Designing an antibody against a YhbY family RNA-binding protein

This site posed a problem of mixed chemistry. An alanine-rich helix and an exposed phenylalanine offered nonpolar surface, but acidic and basic side chains lay close by, and a binder had to cover the one without stranding the other. The target was a YhbY family RNA-binding protein from a Myxococcales bacterium, and the binder was an antibody Fv. All structures and outcomes here were computed by a structure prediction model, and none was measured.

Target sequence: MAPSTKDLAGFQRRHLRKLAHSRKPIVFVGDAGVSDAVVAALDAALADHELVKVKLPGAEGKKALAAELAKRSSANLCGLVGHMAILFRPDPDESQIDLPTREN

Starting heavy and light chains: VH: EVQLVESGGGLVQPGGSLRLSCAASGFTYSIKGMTWVRQAPGKGLEWVSVIINPRYIEYADSVKGRFTISRHNSKNTLFLQMNSLRAEDTAVYYCARLDPDTGDIVWGQGTTVTVSS VL: DIQMTQSPSSLSASVGDRVTITCRASQSIGNYPNWYQQKPGKAPKLLIFATSERQTGAPSRFSGSGSGTDFTLTISSLQPEDFATYYCQQFHVLPPWTFGQGTKLEIK

This is the structural model for those sequences.
């Protein structure tokens, strides 16, 4: 039983972005960037919801912020849509969100 | 259609115990995290405890060591075991959860705990 | 712990009035604060999240603003159903969820 997904396939990331479309951001990155408090909040949000939107400040450096969020939370970055980073970390024991398997 | 329902409140003497339950229904996923908030008569809202999973459990200082939050095996029912109850624990106890599908905070109707001789 | 201090603790106003309630955090809390309305005997109802985002179903006369430590809930034109107690909250998925002491809004 893997504790987290290493890399997601493109169609899996697309699926997760679609699921996240209706979700509201519940973690917010301020001008101070990716602080320890932000990472702790993101970790708790991912543990509870598995798929989380994080609202990023301004446009500058948002790709780097999103990558840092994913790295420090051990989550997959599923996309960066506007100022929203979409992060996914499945529960290692009881995943709540099924990923598609497209093996044509 | 999502709903939280508290139960288990009642009248108890100081030093006694009660176990509160919070049952969730209508969610598309199993419920992991839940928060307990209480409100003493005529007073404001006071956060009591949260569980997200076994590694993320927190308590307000006023209840540490006396209250224990836990989760049922089905993960759609959460419990608050309240021991060594005091008069100041008298309150309406609510469970609440963020619904990630709507962004709303879903609250139950509350269950009343009265600690009195 | 972060403390949330609301002002005023109570307020009398008339239907049609513009009302402003403020909330101060003891430390900067970014843009996380929520605002709740609570009527007697009922659970709180979320009105505003993330400082200024109006929750679905909340009337448009409610608005929120602020940043850092200072936040404001405004009701642009009071209606009879708006007489209630209002709470600000430092909401974050990371506990503790700290509430202000409440502002009771009463009919004049």
């Amino acid at each position: 039983m893997a504790p987290s997904t290493k890399d997601l396939a493109g169609f899996q990331r697309r699926h997760l972005r679609k699921l996240a479309h209706s979700r509201k951001p519940i973690v917010f990155v301020g001008d101070a960037g990716v602080s320890d408090a932000v990472v702790a909040a993101l970790d708790a949000a991912l543990a509870d919801h598995e798929l989380v939107k994080v609202k990023l400040p301004g446009a500058e450096g948002k790709k780097a912020l999103a990558a840092e969020l994913a790295k420090r939370s051990s989550a997959n970055l599923c996309g960066l849509v506007g100022h929203m980073a979409i992060l996914f970390r499945p529960d290692p024991d009881e995943s709540q969100i099924d990923l598609p398997t497209r093996e044509n | 259609e999502v709903q939280l329902v508290e139960s288990g409140g009642g009248l108890v003497q100081p030093g006694g115990s009660l176990r509160l339950s919070c049952a969730a229904s209508g969610f598309t996923y199993s419920i992991k995290g839940m928060t307990w908030v209480r409100q003493a008569p005529g007073k404001g809202l006071e956060w009591v405890s949260v569980i997200i999973n076994p590694r993320y459990i927190e308590y307000a200082d006023s209840v540490k060591g006396r209250f224990t939050i836990s989760r049922h095996n089905s993960k759609n029912t959460l419990f608050l075991q309240m021991n060594s109850l005091r008069a100041e624990d008298t309150a309406v106890y609510y469970c609440a959860r963020l619904d990630p599908d709507t962004g709303d905070i879903v609250w139950g109707q509350g269950t009343t705990v009265t600690v009195s001789s | 712990d972060i403390q949330m201090t609301q002002s005023p603790s109570s307020l009398s106003a008339s239907v049609g009035d513009r009302v402003t309630i403020t909330c101060r955090a003891s430390q900067s809390i970014g843009n996380y604060p929520n605002w709740y309305q609570q009527k007697p005997g009922k659970a709180p109802k979320l009105l505003i999240f993330a400082t200024s985002e109006r929750q679905t179903g909340a009337p448009s006369r409610f608005s929120g603003s602020g940043s850092g430590t200072d936040f404001t809930l405004t009701i642009s034109s009071l209606q009879p159903e708006d007489f209630a107690t209002y709470y600000c909250q430092q909401f974050h998925v990371l506990p503790p969820w700290t509430f202000g002491q409440g502002t009771k809004l009463e009919i004049k």

Residues are numbered sequentially along each chain. Each round was compared with the working design, the best one up to that point.

Round 1. Heavy G33→T/R97→I changed two partners of target D48: the glycine hydrogen-bonded to it through the backbone, and the arginine formed a salt bridge. The pair was predicted to weaken binding greatly, and no reliable pose emerged. Lost charge pairing or crowding at the glycine could have been responsible.

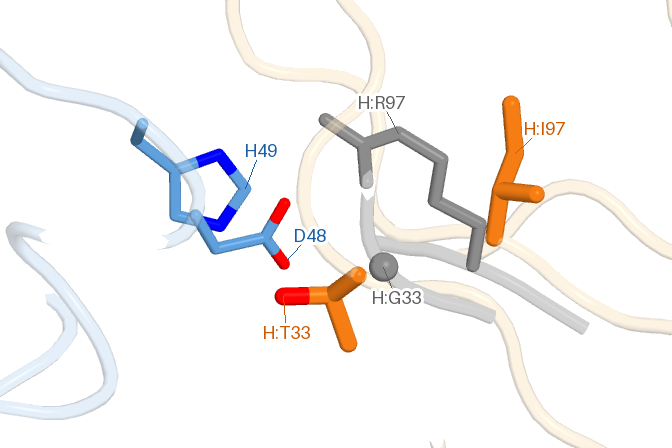
Heavy G33→T/R97→I near target D48 and H49, with old side chains gray, new ones orange and target residues blue. The close-ups each come from a single predicted structure, whose polar contacts are dashed; a bond that most other predictions lack is treated as absent in the text.

Round 2. Heavy R97→D reversed the charge of the residue paired with target D48. This was predicted to destabilize the complex severely. The model could not place the antibody with confidence, plausibly because one carboxylate would now face another.

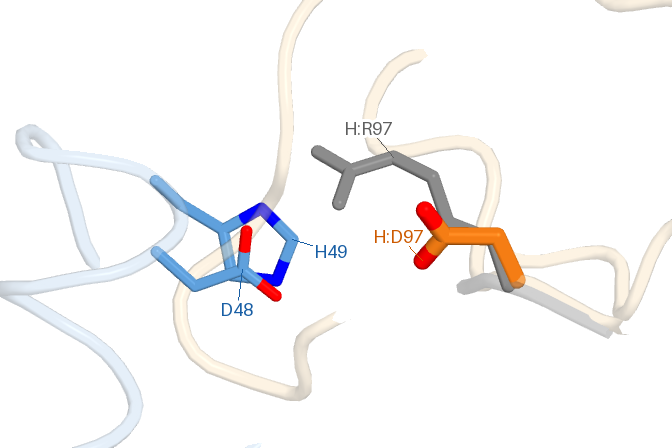
Heavy R97→D beside target D48 and H49.

Round 3. Heavy Y29→E/L98→Y replaced a CDR-H1 tyrosine lying against target Q96 and I97, and a CDR-H3 leucine touching target I26. The pair was predicted to strengthen binding and became the working design. Heavy E29 hydrogen-bonded to target H49, although it sat near the like charge of D48. Heavy Y98 kept the I26 contact and added hydrogen bonds to the backbone of target K24 and P25. These polar contacts probably helped, but neither replacement was tested alone.

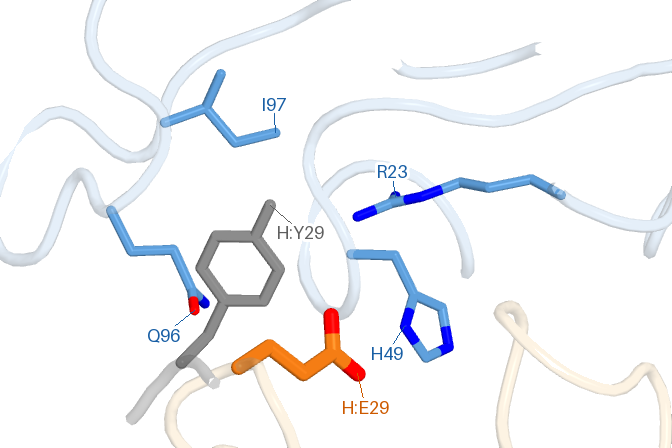
Heavy Y29→E with target R23, H49, Q96 and I97.

Round 4. Heavy Y98→D/light L94→G removed that new tyrosine along with a CDR-L3 leucine resting on target A40. Binding was predicted to weaken. Heavy D98 hydrogen-bonded to target H49 but came close to D48, and light G94 made no lasting contact. Repulsion and lost packing apparently outweighed gains elsewhere, including light Y32 reaching target A37 and V38.

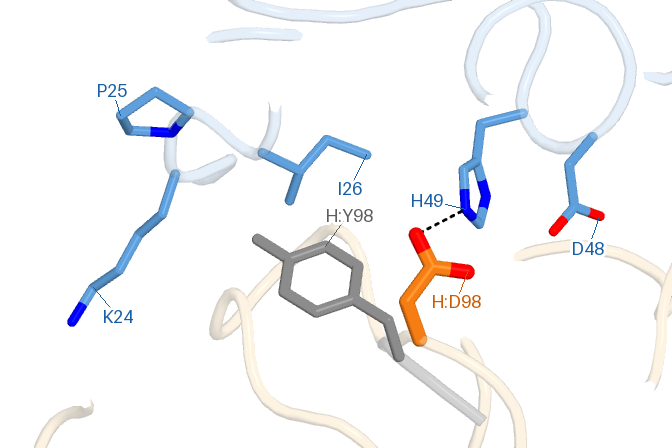
Heavy Y98→D among target K24, P25, I26, D48 and H49.

Round 5. Heavy R97→L/light Y32→F took away the salt bridge to target D48 and the hydroxyl of a CDR-L1 tyrosine that packed against target F28 and hydrogen-bonded to its backbone. A large destabilization was predicted, with no dependable pose. Losing the arginine may have sufficed, leaving the hydroxyl's worth unclear.

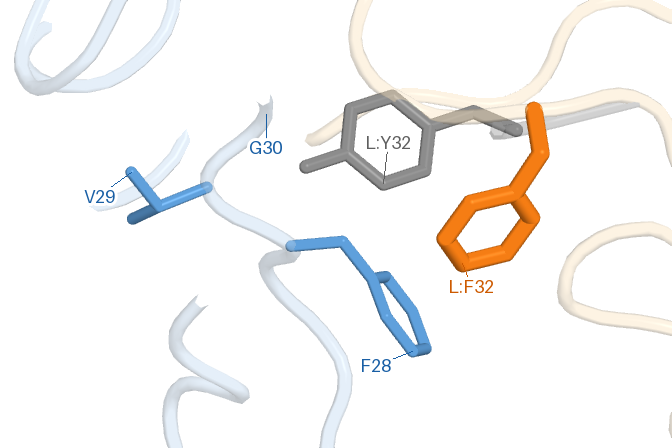
Light Y32→F near target F28, V29 and G30.

Round 6. Heavy R97→V put a small, branched, neutral residue in place of target D48's salt-bridge partner. It was predicted to weaken binding sharply, and the pose became uncertain. With acidic and nonpolar replacements faring alike, the design at this stage seemed to need arginine's charge or reach.

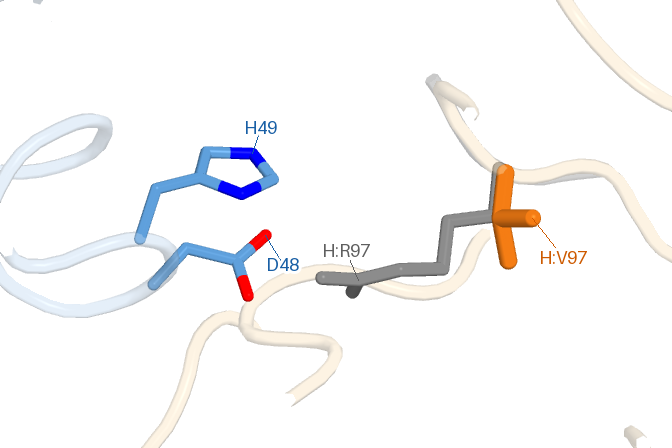
Heavy R97→V beside target D48 and H49.

Round 7. Heavy G103→D altered a CDR-H3 glycine that only grazed target K24. The complex was predicted to be far less stable, with no trustworthy pose. So faint a contact did not explain this; the loop may have needed glycine's small size or backbone freedom.

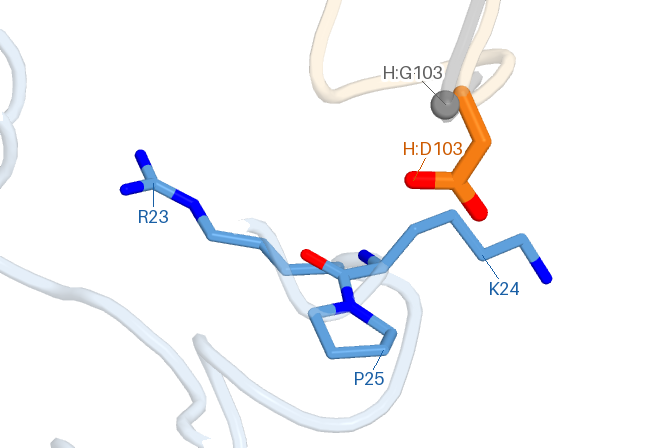
Heavy G103→D near target R23, K24 and P25.

Round 8. Heavy G33→S/light Y32→D replaced a glycine at the edge of target D48 and the tyrosine on target F28. Together they were predicted to weaken binding greatly, and no arrangement was convincing. A short carboxylate would cover a phenyl ring poorly, though the serine might also have crowded its neighbors.

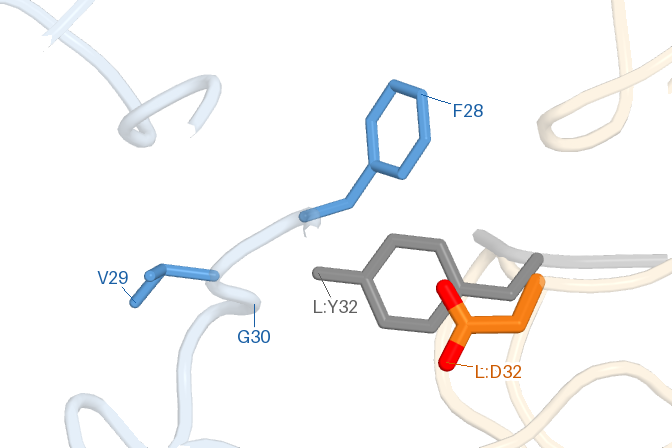
Light Y32→D near target F28, V29 and G30.

Round 9. Light Y32→R exchanged the same tyrosine, which both packed and hydrogen-bonded at target F28, for a long cation. Predicted binding was essentially unchanged, and the tyrosine stayed. The arginine still lay against F28 without the hydrogen bond, suggesting that covering the ring mattered more. Elsewhere, heavy R55 paired with target D43 but also approached the like charge of target R89.

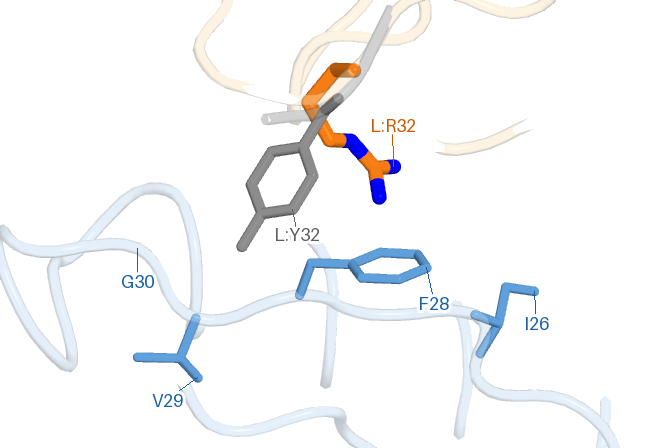
Light Y32→R with target I26, F28, V29 and G30.

Round 10. Heavy I52→H/light V93→F changed a CDR-H2 isoleucine touching target A44 and D48, and a CDR-L3 valine with no consistent contact. The pair was predicted to stabilize the complex and was carried forward. Heavy H52 kept the packing and added a hydrogen bond to D48, while light F93 settled against target I26, A44, A45, D48 and H49. The heavy R97 salt bridge disappeared, so these contacts, whose shares could not be separated, presumably more than compensated.

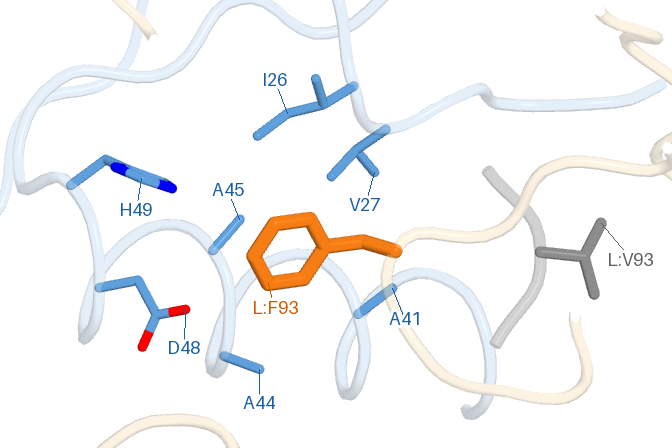
Light V93→F among target I26, A44, A45, D48 and H49.

Round 11. Heavy P100→D replaced a CDR-H3 proline lying against target R23 and H49. The model predicted much weaker binding and gave no reliable pose. An acid near R23 might have looked attractive, but proline's ring and rigidity probably counted for more.

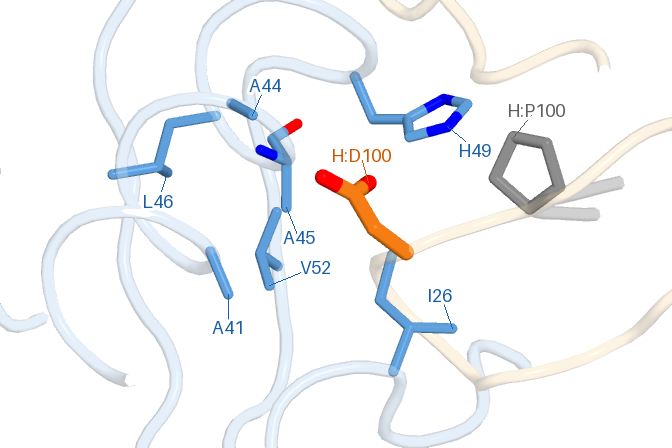
Heavy P100→D with target I26, A45, L46 and H49.

Round 12. Heavy H52→R/N53→D changed two CDR-H2 neighbors. Both hydrogen-bonded to target D48; the histidine also touched target A44, and the asparagine bonded to the backbone of target A47. The complex was predicted to be strongly destabilized, and its pose was unresolved. Arginine may have been too long, while aspartate lacked asparagine's side-chain donor and brought negative charge toward D48.

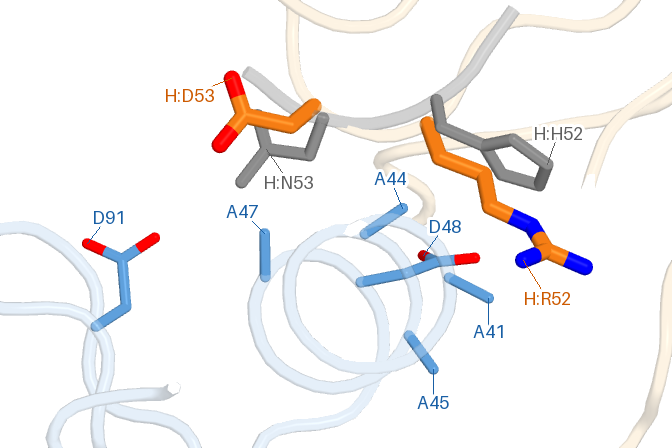
Heavy H52→R/N53→D near target A44, A47 and D48.

Round 13. Heavy S30→G/light L94→I altered a serine whose backbone hydrogen-bonded to target Q96 and a leucine covering target A40, A41 and A44. This was predicted to weaken binding. Both new residues kept the same partners, so the contacts offered no explanation; a looser loop or a subtly poorer fit was possible.

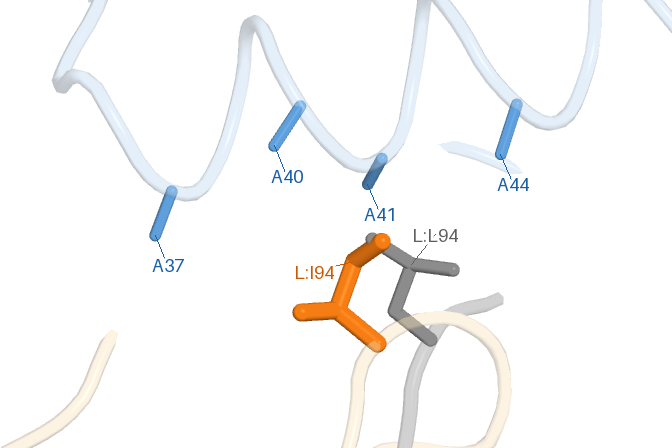
Light L94→I against target A37, A40, A41 and A44.

Round 14. Heavy K32→R/Y98→R replaced a lysine that touched target D48 and paired with D91, and the tyrosine contacting target K24, I26 and H49. The prediction was a less stable complex. Heavy R32 added a salt bridge to target E50 and a hydrogen bond to the E94 backbone. Heavy R98, however, kept only I26, and light F93 lost target D48 and H49. Extra charge pairing apparently did not repay the disturbed aromatic packing.

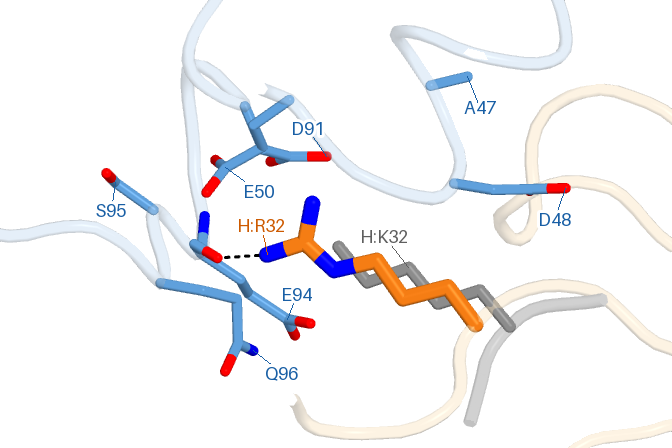
Heavy K32→R with target D48, E50, D91, E94 and Q96.

Round 15. Heavy H52→D put an acid where histidine had touched target A44 and hydrogen-bonded to D48. It was predicted to weaken binding drastically, leaving no credible pose. Repulsion from D48 and the loss of packing were likely causes.

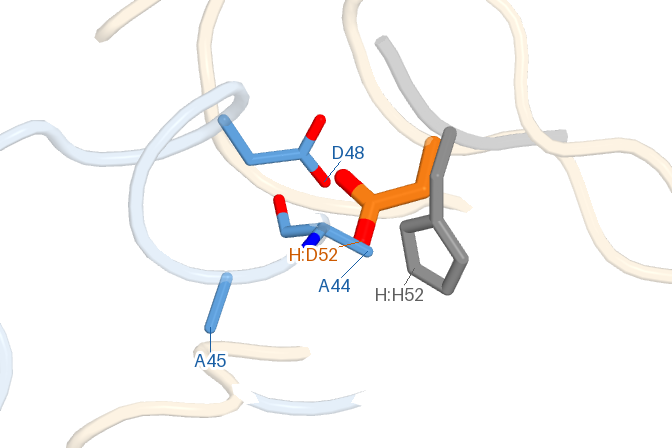
Heavy H52→D near target A44, A45 and D48.

Round 16. Light P95→G replaced a CDR-L3 proline that had no stable contact with the target. The replacement was predicted to strengthen binding and was kept. The glycine made no steady contact either, although heavy Y98 gained packing against target K24. The effect was probably indirect, perhaps through a freer loop beside light F93 and L94.

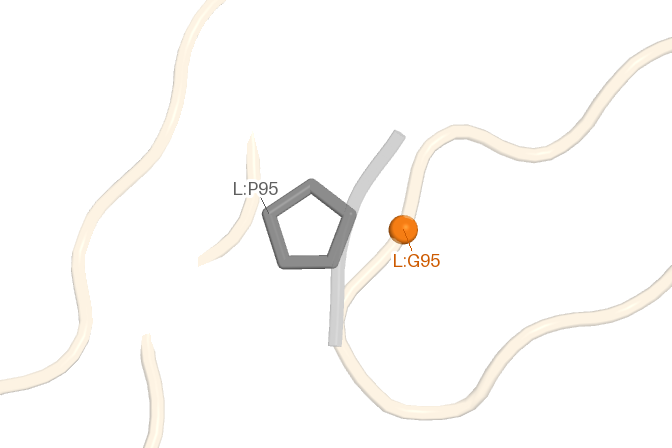
Light P95→G, with no target residue close enough to be drawn.

The best design overall carried heavy Y29→E/I52→H/L98→Y and light V93→F/P95→G. It was predicted to bind far more strongly than the starting antibody, with a confidently modelled interface.

Final heavy and light chains: VH: EVQLVESGGGLVQPGGSLRLSCAASGFTESIKGMTWVRQAPGKGLEWVSVIHNPRYIEYADSVKGRFTISRHNSKNTLFLQMNSLRAEDTAVYYCARYDPDTGDIVWGQGTTVTVSS VL: DIQMTQSPSSLSASVGDRVTITCRASQSIGNYPNWYQQKPGKAPKLLIFATSERQTGAPSRFSGSGSGTDFTLTISSLQPEDFATYYCQQFHFLGPWTFGQGTKLEIK

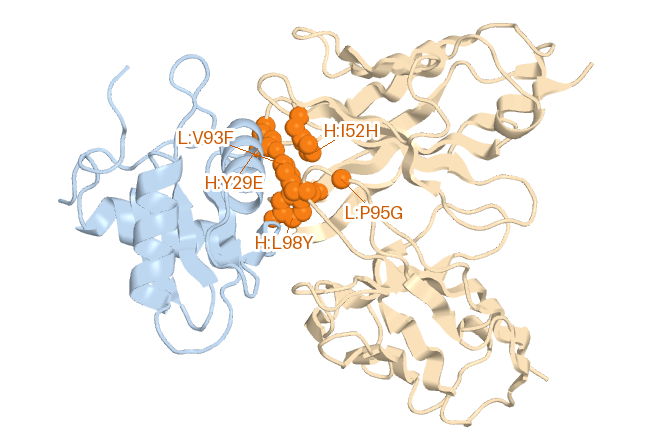
The final complex, with the target pale blue, the binder pale orange and side chains that differ from the start as orange spheres.

The predictions favored aromatic cover for target I26 and its surroundings, supplied by heavy Y98 and light F91 and F93, with the tyrosine also bonding to the target K24 backbone. Target F28 suited a large side chain at light 32, either tyrosine or arginine, while leucine at light 94 covered target A40 and A41. Around target D48 and H49, the favored design used hydrogen bonds from heavy H52, N53 and E29, with heavy P100 packed against target R23 and H49. Salt bridges from heavy K32 to target D91 and from light E53 to target K24 completed the interface.

The predictions argued against aspartate near target D48, at heavy 52, 97 or 98, although glutamate at heavy 29 was accommodated. They also favored keeping heavy P100, G103 and R97, even though the arginine's salt bridge did not persist. Heavy G33 was safest left alone, but it was only ever changed alongside another residue.